The target was a Bola-like protein from Saccharomycetales.

Target sequence: MWKIAIRRYTTLGLDPAEKHIYDKLQKALDPKSLFVKDVSGGCGSMYAINIESKAFNGINVVKQHRLVNSILKDEISKWHGLQLVTKPVKD

Starting nanobody sequence: QVQLQESGGGLVQAGGSLRLSCAASGSISYILRTDWDRQAPGKQRELVATISISGRTDYADSVKGRFTISRDNAKNTVYLQMNSLKPEDTAVYYCNAKILPDDGRLRRYWGQGTQVTVSS

Folding the sequences together gives this model.
């Protein structure tokens, strides 16, 4: 019997599906702030995502959303809804 | 048709410098990440440097402080400035990038490679 390595949760309060989405966006967009929540009561069918990243600077909100949607295309295709807020980083 | 084309390789003496270019052409909405990889004869391909859409860079330990990755968004071109070159830097250098075309899916694209040879 082999030991399963205990998964370390580096972001407290995220379930595995939320963590998968969080990690994917973190890697792709290096956000200044990132919030991911299953808002379907644990069913995994509707998510709220707030993300602030320099990747959004200089492009309009439609293009910002298209970028996130393209990164999460496979995940979003399985969801019934997405509440998405994107914000450029001011400085 | 999105394409990547490397240029700037060649023969250089140890201690010298080269600048590689990776130009992306076609109808492109975003370039999410561009990597430079290299492969020496008989060795596994290794990641050399990366630059993300947000501007974050990272480097292999073997090239830190000698190589610099940069980007010109107006030209859709990523550069690898290679300074203080050593014979062990001899390899074929490949660019690859994760690109969203104007019309299409997010995919990874590969260049054909450019030879860098560093003589002692």
């Amino acid at each position: 019997m082999w030991k399963i390595a205990i998964r370390r949760y580096t972001t407290l309060g995220l379930d595995p599906a939320e963590k998968h989405i969080y990690d994917k966006l973190q890697k792709a967009l290096d956000p200044k702030s990132l919030f991911v929540k299953d808002v379907s009561g644990g069913c995994g069918s509707m998510y709220a995502i707030n993300i602030e990243s320099k990747a959004f600077n200089g492009i309009n909100v439609v293009k910002q959303h298209r970028l996130v949607n393209s990164i999460l295309k496979d995940e979003i295709s399985k969801w019934h809804g997405l509440q998405l807020v994107t914000k450029p980083v001011k400085d | 048709q999105v394409q990547l084309q490397e240029s700037g390789g060649g023969l250089v003496q140890a201690g010298g410098s080269l600048r590689l270019s990776c130009a992306a052409s076609g109808s492109i909405s975003y370039i999410l990440r561009t990597d430079w990889d290299r492969q020496a004869p008989g060795k596994q391909r290794e990641l050399v440097a990366t630059i993300s859409i947000s501007g974050r860079t990272d480097y292999a330990d073997s090239v830190k402080g000698r190589f610099t990755i940069s980007r010109d968004n107006a030209k859709n071109t990523v550069y690898l400035q290679m300074n203080s070159l050593k014979p062990e830097d001899t390899a074929v250098y490949y660019c690859n990038a994760k690109i969203l075309p104007d019309d299409g899916r997010l995919r990874r694209y590969w260049g054909q490679g450019t030879q860098v040879t560093v003589s002692s």

All the structures and binding outcomes described here were computed by a model, not measured.

The first mutant carried S29K in the binder's CDR1, and predicted affinity fell sharply. Ser29 had formed a hydrogen bond with the target's Arg66, whereas the lysine version could not be placed reliably on the target. A long, positively charged side chain next to an arginine may have turned an attraction into repulsion. The starting sequence remained the working design.

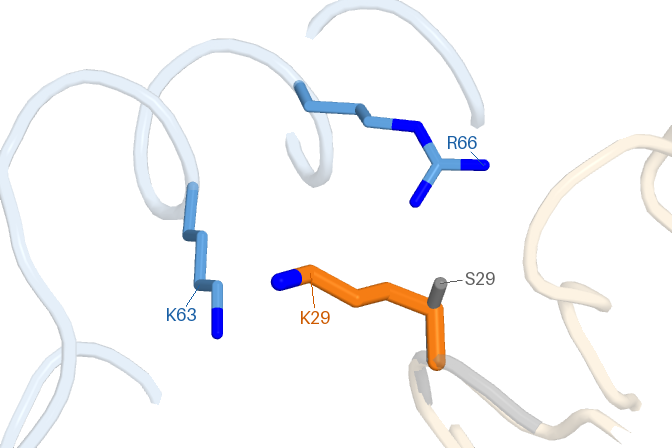
S29K laid onto the earlier design's pose near target Lys63 and Arg66, with the old side chain gray, the new one orange and target residues blue. Dashes in these pictures mark polar contacts in a single prediction; the discussion ignores those that don't recur across predictions.

Pairing L100W with R105L in CDR3 was predicted to be very damaging. Leu100 had rested against the target's Arg66 and Ser70, while Arg105 had made a salt bridge to target Asp74 and sat near the like-charged Lys73. The mutant gave no trustworthy complex. Either the bulk of tryptophan or the missing salt bridge could have been responsible, and neither substitution was kept.

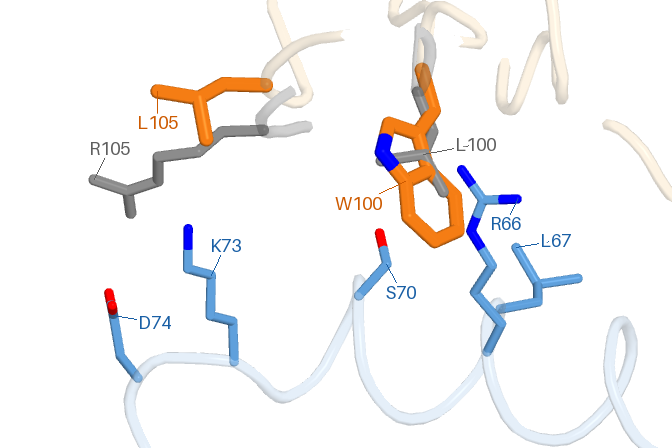
L100W and R105L with target Arg66, Leu67, Ser70, Lys73 and Asp74.

With L32V in CDR1 and I53E in CDR2, predicted binding was greatly reduced. Both original residues had made nonpolar contacts, Leu32 with the target's Leu67 and Ile71, and Ile53 with its Ala55. The model found no convincing arrangement for the mutant. Valine has a shorter reach, and glutamate is costly to bury against a nonpolar surface, so either might have caused the loss.

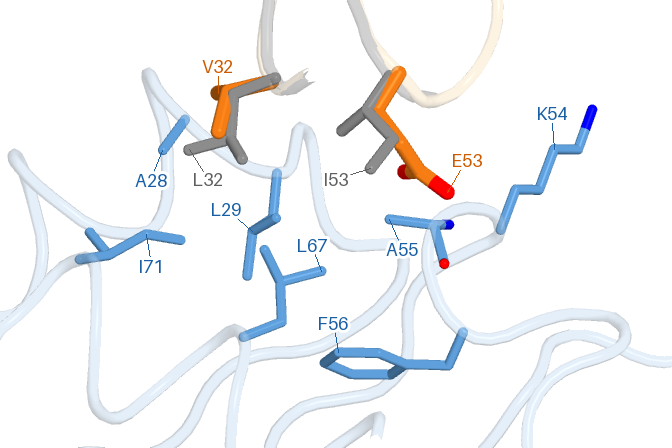
I53E and L32V laid onto the earlier design's pose, with target residues including Ala55, Leu67 and Ile71.

Another mutant introduced two tyrosines, L32Y and S52Y, and predicted affinity fell steeply. These replaced the leucine lying against target Leu67 and Ile71 and the CDR2 serine that hydrogen bonded to Asp30, in a target loop. The new contacts were too uncertain to read, though one or both rings may have been too large for the space.

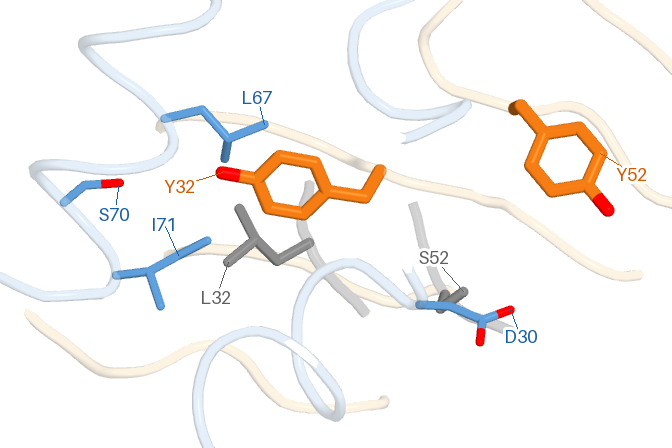
L32Y and S52Y beside target Asp30, Leu67, Ser70 and Ile71.

S54K, also in CDR2, was predicted to be severely damaging. Ser54 had hydrogen bonded to the target's Asp30. Lysine could in principle have paired with that aspartate, but no dependable binding mode emerged. Perhaps the site had too little room for it, or the target's own Lys54 disfavored another positive charge nearby.

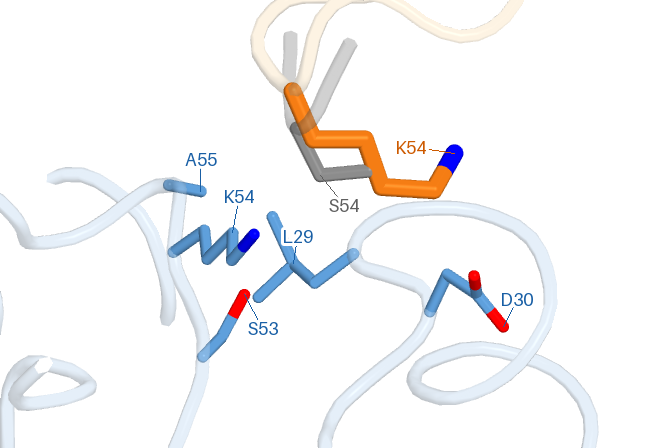
S54K with target Leu29, Asp30, Ser53, Lys54 and Ala55.

The CDR3 substitution D102L reduced predicted binding. Asp102 had used its backbone to hydrogen bond with target Arg66, and the mutant's position on the target was unresolved. Since leucine offers the same backbone groups, that bond alone did not explain the result. The aspartate may have helped shape the loop, or its charge may have suited the nearby arginine.

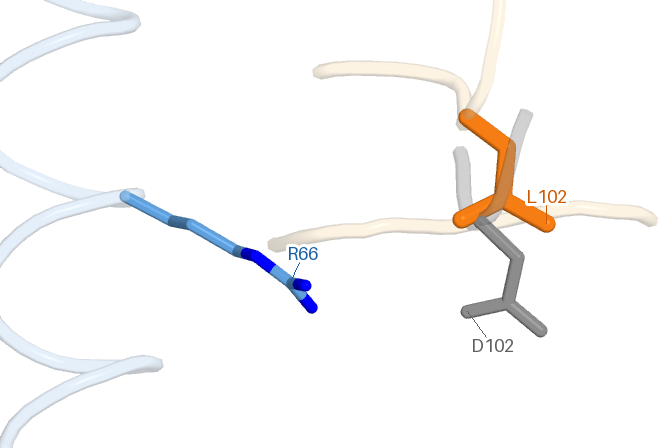
D102L next to target Arg66.

With S54A, again made in the starting sequence, predicted affinity rose. Alanine gave up the serine's hydrogen bond to target Asp30 and only brushed the target's Leu29, Asp30, Ser53, Lys54 and Ala55. Elsewhere, the backbone of binder Pro101 lost its hydrogen bond to target Arg66, so the contacts offered no clear reason for the gain. Taken with the lysine result, this suggested that small size mattered more here than hydrogen bonding. The S54A mutant became the working design.

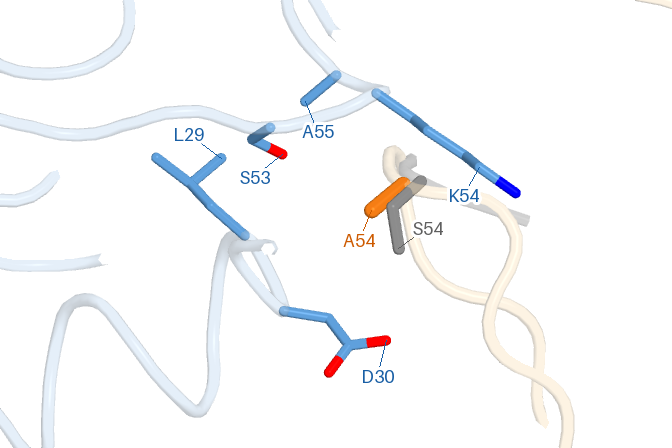
S54A among target Leu29, Asp30, Ser53, Lys54 and Ala55.

Three CDR1 substitutions, S29V, L32F and R33Q, together caused a large fall in predicted affinity. Valine removed the hydroxyl that had bonded to target Arg66, and phenylalanine put a ring where leucine had met target Leu67 and Ile71. Binder Arg33 had made no consistent contact. No credible complex was obtained, and although trouble with an aromatic at position 32 would fit the earlier tyrosine mutant, neither mutant isolated that change.

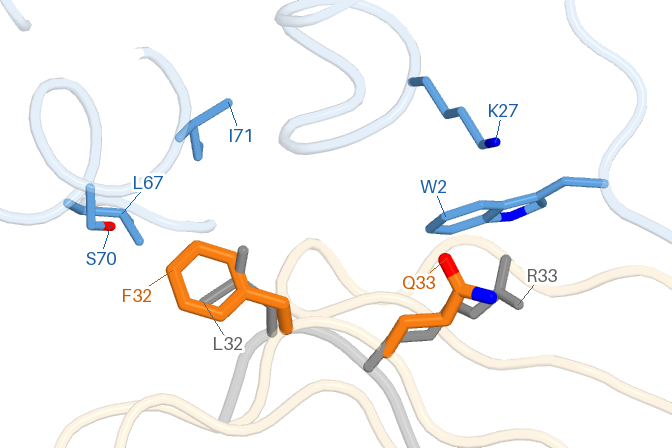
L32F and R33Q with target Trp2, Lys27, Leu67, Ser70 and Ile71.

Combining S29A and Y30F in CDR1 with G104D in CDR3 improved predicted binding. Ala29 only grazed target Arg66, where serine had made a hydrogen bond. Tyr30 had bonded to the backbone of target Lys63 and leaned on Arg66 and Leu67; Phe30, lacking the hydroxyl, settled against the target's Ile59, Lys63 and Leu67. Position 104 had no lasting contact before or after. A purely nonpolar ring may have suited this patch, but the gain could not be assigned to any one substitution. All three joined the working design.

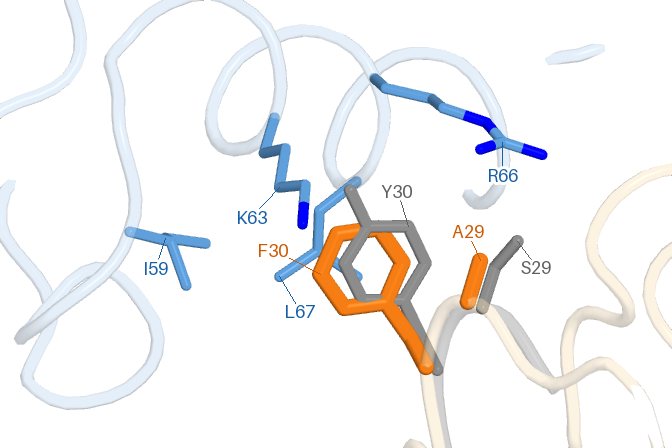
Y30F and S29A against target Ile59, Lys63, Arg66 and Leu67.

R56K in CDR2 left predicted binding essentially unchanged. Like the arginine, lysine lay against target Asp30 and formed a salt bridge with it. The aspartate apparently accepted either long, positive side chain. With no clear gain from the swap, the working design retained Arg56.

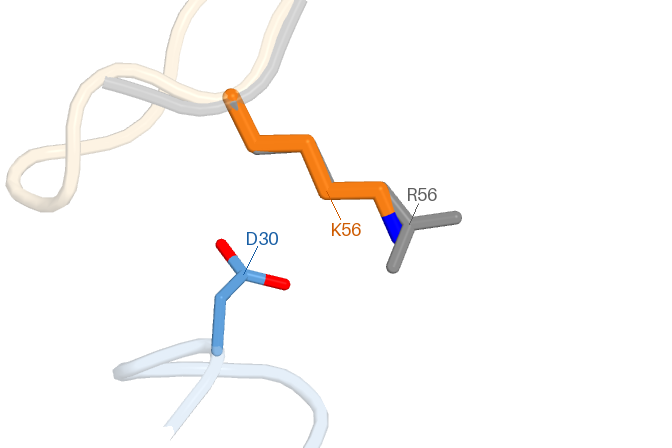
R56K beside target Asp30.

Next came F30L, and predicted affinity fell. Leucine still reached the target's Ile59 and Leu67 but lost the phenylalanine's contact with Lys63. The binder's Leu32 and Ile53 also came away from target Leu67. In CDR3, Asp104 gained a backbone hydrogen bond to target Arg66 and Leu106 met target Ser70, while Arg105 drew near the target's like-charged Lys73. The broad ring may have helped seat the surrounding nonpolar residues, and Phe30 stayed.

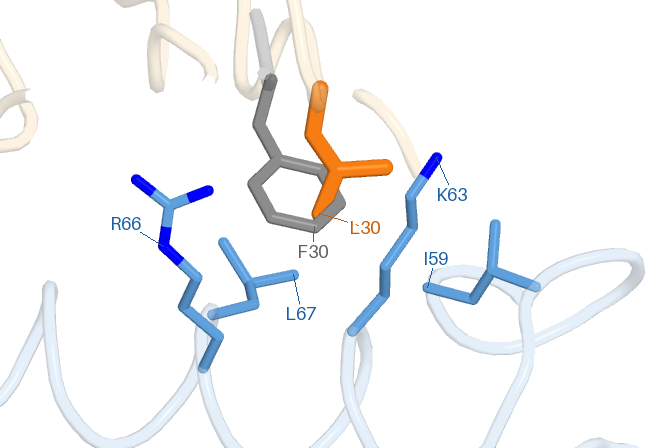
F30L with target Ile59, Lys63, Arg66 and Leu67.

Tried on its own, L100W was predicted to be highly damaging. Tryptophan kept the leucine's contact with target Ser70 but not with Arg66. The effects extended to CDR1, where Phe30 lost target Ile59 and Leu32 lost target Leu67 and Ile71. The large indole ring probably shifted the binder away from this nonpolar patch, which suggested that it had also contributed to the result of the earlier pairing with R105L.

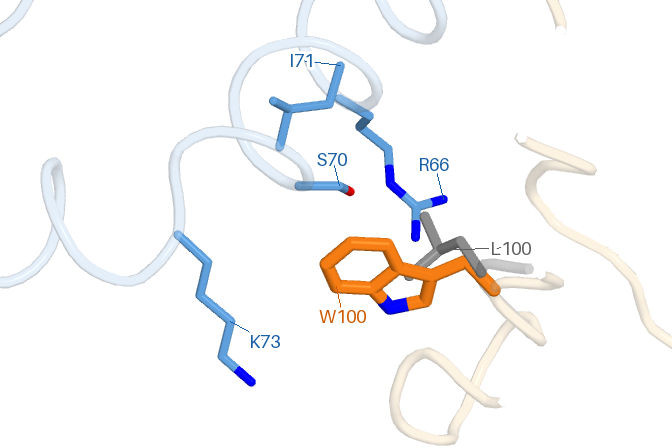
L100W near target Arg66, Ser70, Ile71 and Lys73.

A29E was predicted to be tolerated, leaving the mutant about level with the working design. Where alanine had scarcely reached target Arg66, glutamate lay against it and made a salt bridge. However, binder Asp102 lost its backbone hydrogen bond to the same arginine, so one interaction may simply have displaced another. The contrast with S29K was consistent with a site that disfavored positive charge. Ala29 was retained.

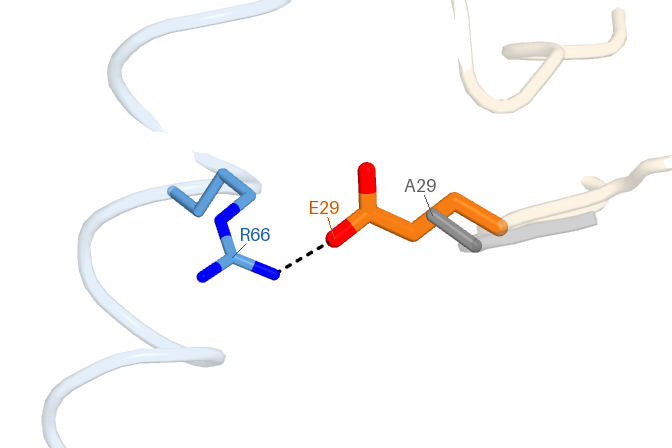
A29E alongside target Arg66.

When I53L in CDR2 was combined with L106G in CDR3, predicted affinity dropped a long way. Ile53 had nestled against the target's Ala55 and Leu67, while Leu106 had only skimmed its Ser70. The mutant's placement was unreliable. Leucine's different branching might have spoiled the fit, or glycine might have made CDR3 too flexible, and both substitutions were set aside.

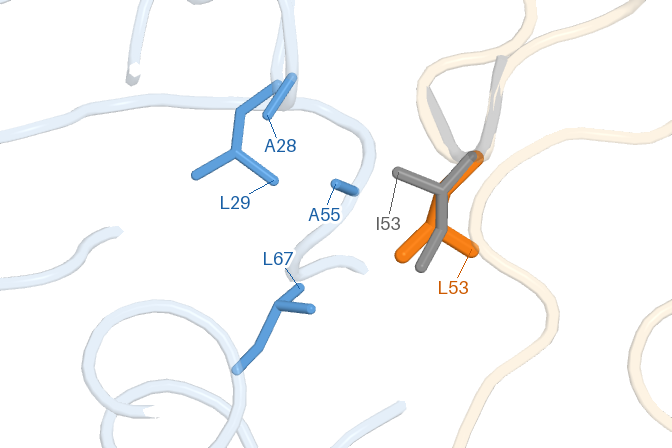
I53L with target Ala28, Leu29, Ala55 and Leu67.

The substitution L100I was predicted to be advantageous. Leucine had contacted target Arg66 and Ser70, and isoleucine held on to Ser70 alone, so the contacts did not account for the improvement. Isoleucine is the same size as leucine but branches closer to the backbone, which may have steadied CDR3 without the bulk of tryptophan. Ile100 entered the working design.

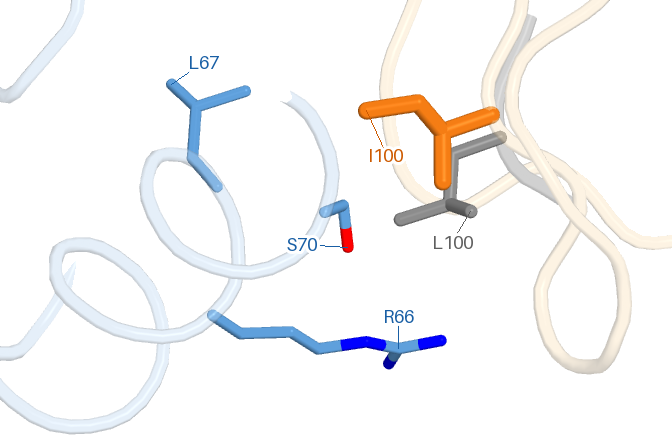
L100I beside target Arg66, Leu67 and Ser70.

A mutant with P101G and L106M, both in CDR3, showed a rise in predicted affinity. Gly101, like the proline before it, made only glancing contact with target Arg66. Met106 reached target Ile71, whereas Leu106 had no stable contact in the working design. Binder Asp104 also gained a salt bridge to target Arg66 and a hydrogen bond to Ser70. Glycine's backbone freedom and methionine's flexible reach may have let the loop settle along the target helix, though their contributions were not separated. Both were carried forward.

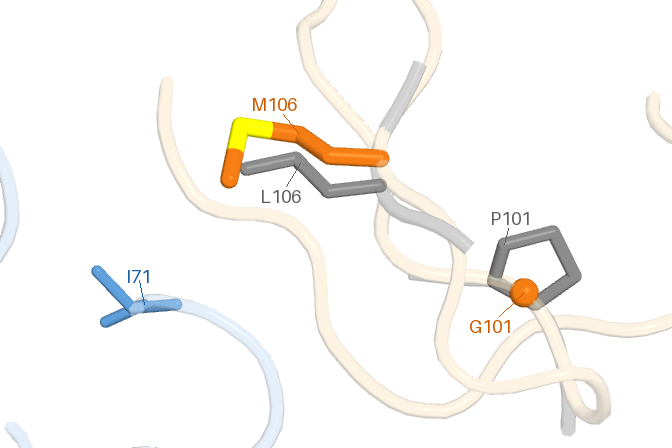
P101G and L106M with target Ile71.

After K98D in CDR3, predicted binding was about the same. Neither lysine nor aspartate contacted the target consistently, which probably explained why even a charge reversal mattered so little. The working design kept Lys98.

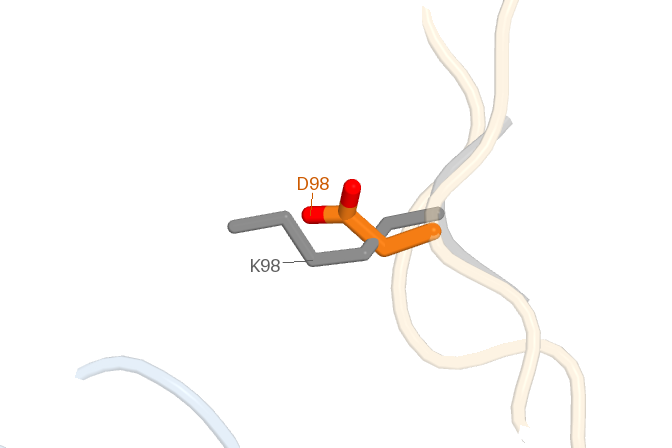
K98D, with no target residue close enough to be drawn.

The best design overall was the one reached with P101G and L106M. It carried S29A, Y30F, S54A, L100I, P101G, G104D and L106M, its interface was modelled with confidence, and its predicted binding was far better than that of the starting nanobody.

Final sequence: QVQLQESGGGLVQAGGSLRLSCAASGSIAFILRTDWDRQAPGKQRELVATISIAGRTDYADSVKGRFTISRDNAKNTVYLQMNSLKPEDTAVYYCNAKIIGDDDRMRRYWGQGTQVTVSS

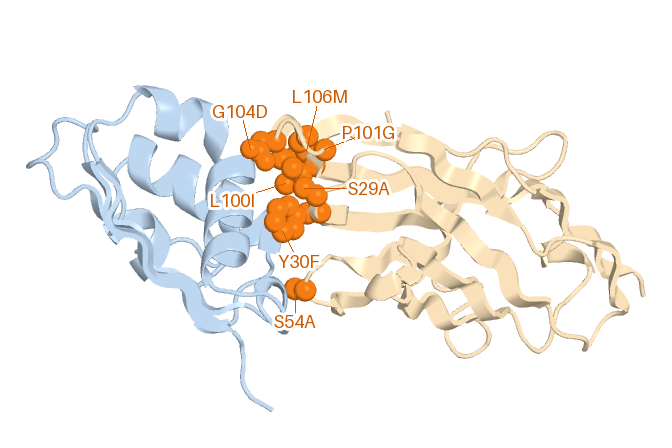
The whole final complex, with the target pale blue, the binder pale orange and side chains that differ from the start shown as orange spheres.

Against this target, the predictions favored a binder that covered the helical surface from Lys63 to Ile71 with well-fitted nonpolar side chains. In the final model, binder Phe30 lay against target Lys63, Arg66 and Leu67, and its ring was preferred to leucine. The binder's Leu32 and Met106 met target Ile71, its Ile53 spanned target Ala55 and Leu67, and its Ile100 sat on target Ser70. Medium-sized, nonaromatic side chains appeared to suit these four positions. The clearest evidence came from position 100, where isoleucine did better than leucine and tryptophan did far worse.

Around that patch, the predictions favored complementary polar partners. The target's Asp30 took a hydrogen bond from binder Ser52 and a salt bridge from position 56, where arginine and lysine served about equally. The target's Arg66 paired with binder Asp104 and the backbone of Asp102, in a loop that contained Gly101 and also reached target Lys73 through the backbone of Asp103. Alanine was preferred at binder position 54, while position 29 accepted alanine or glutamate.

The predictions argued against lysine at binder positions 29 and 54, leucine at 30 and 102, and tryptophan at 100. Aromatics at 32 or 52, replacements for Ile53 and glycine at 106 also looked risky, although they were tried only in combinations. Adding a salt bridge did not always help, and removing a hydrogen bond did not always hurt, so each substitution was best judged by what happened across the whole modelled interface.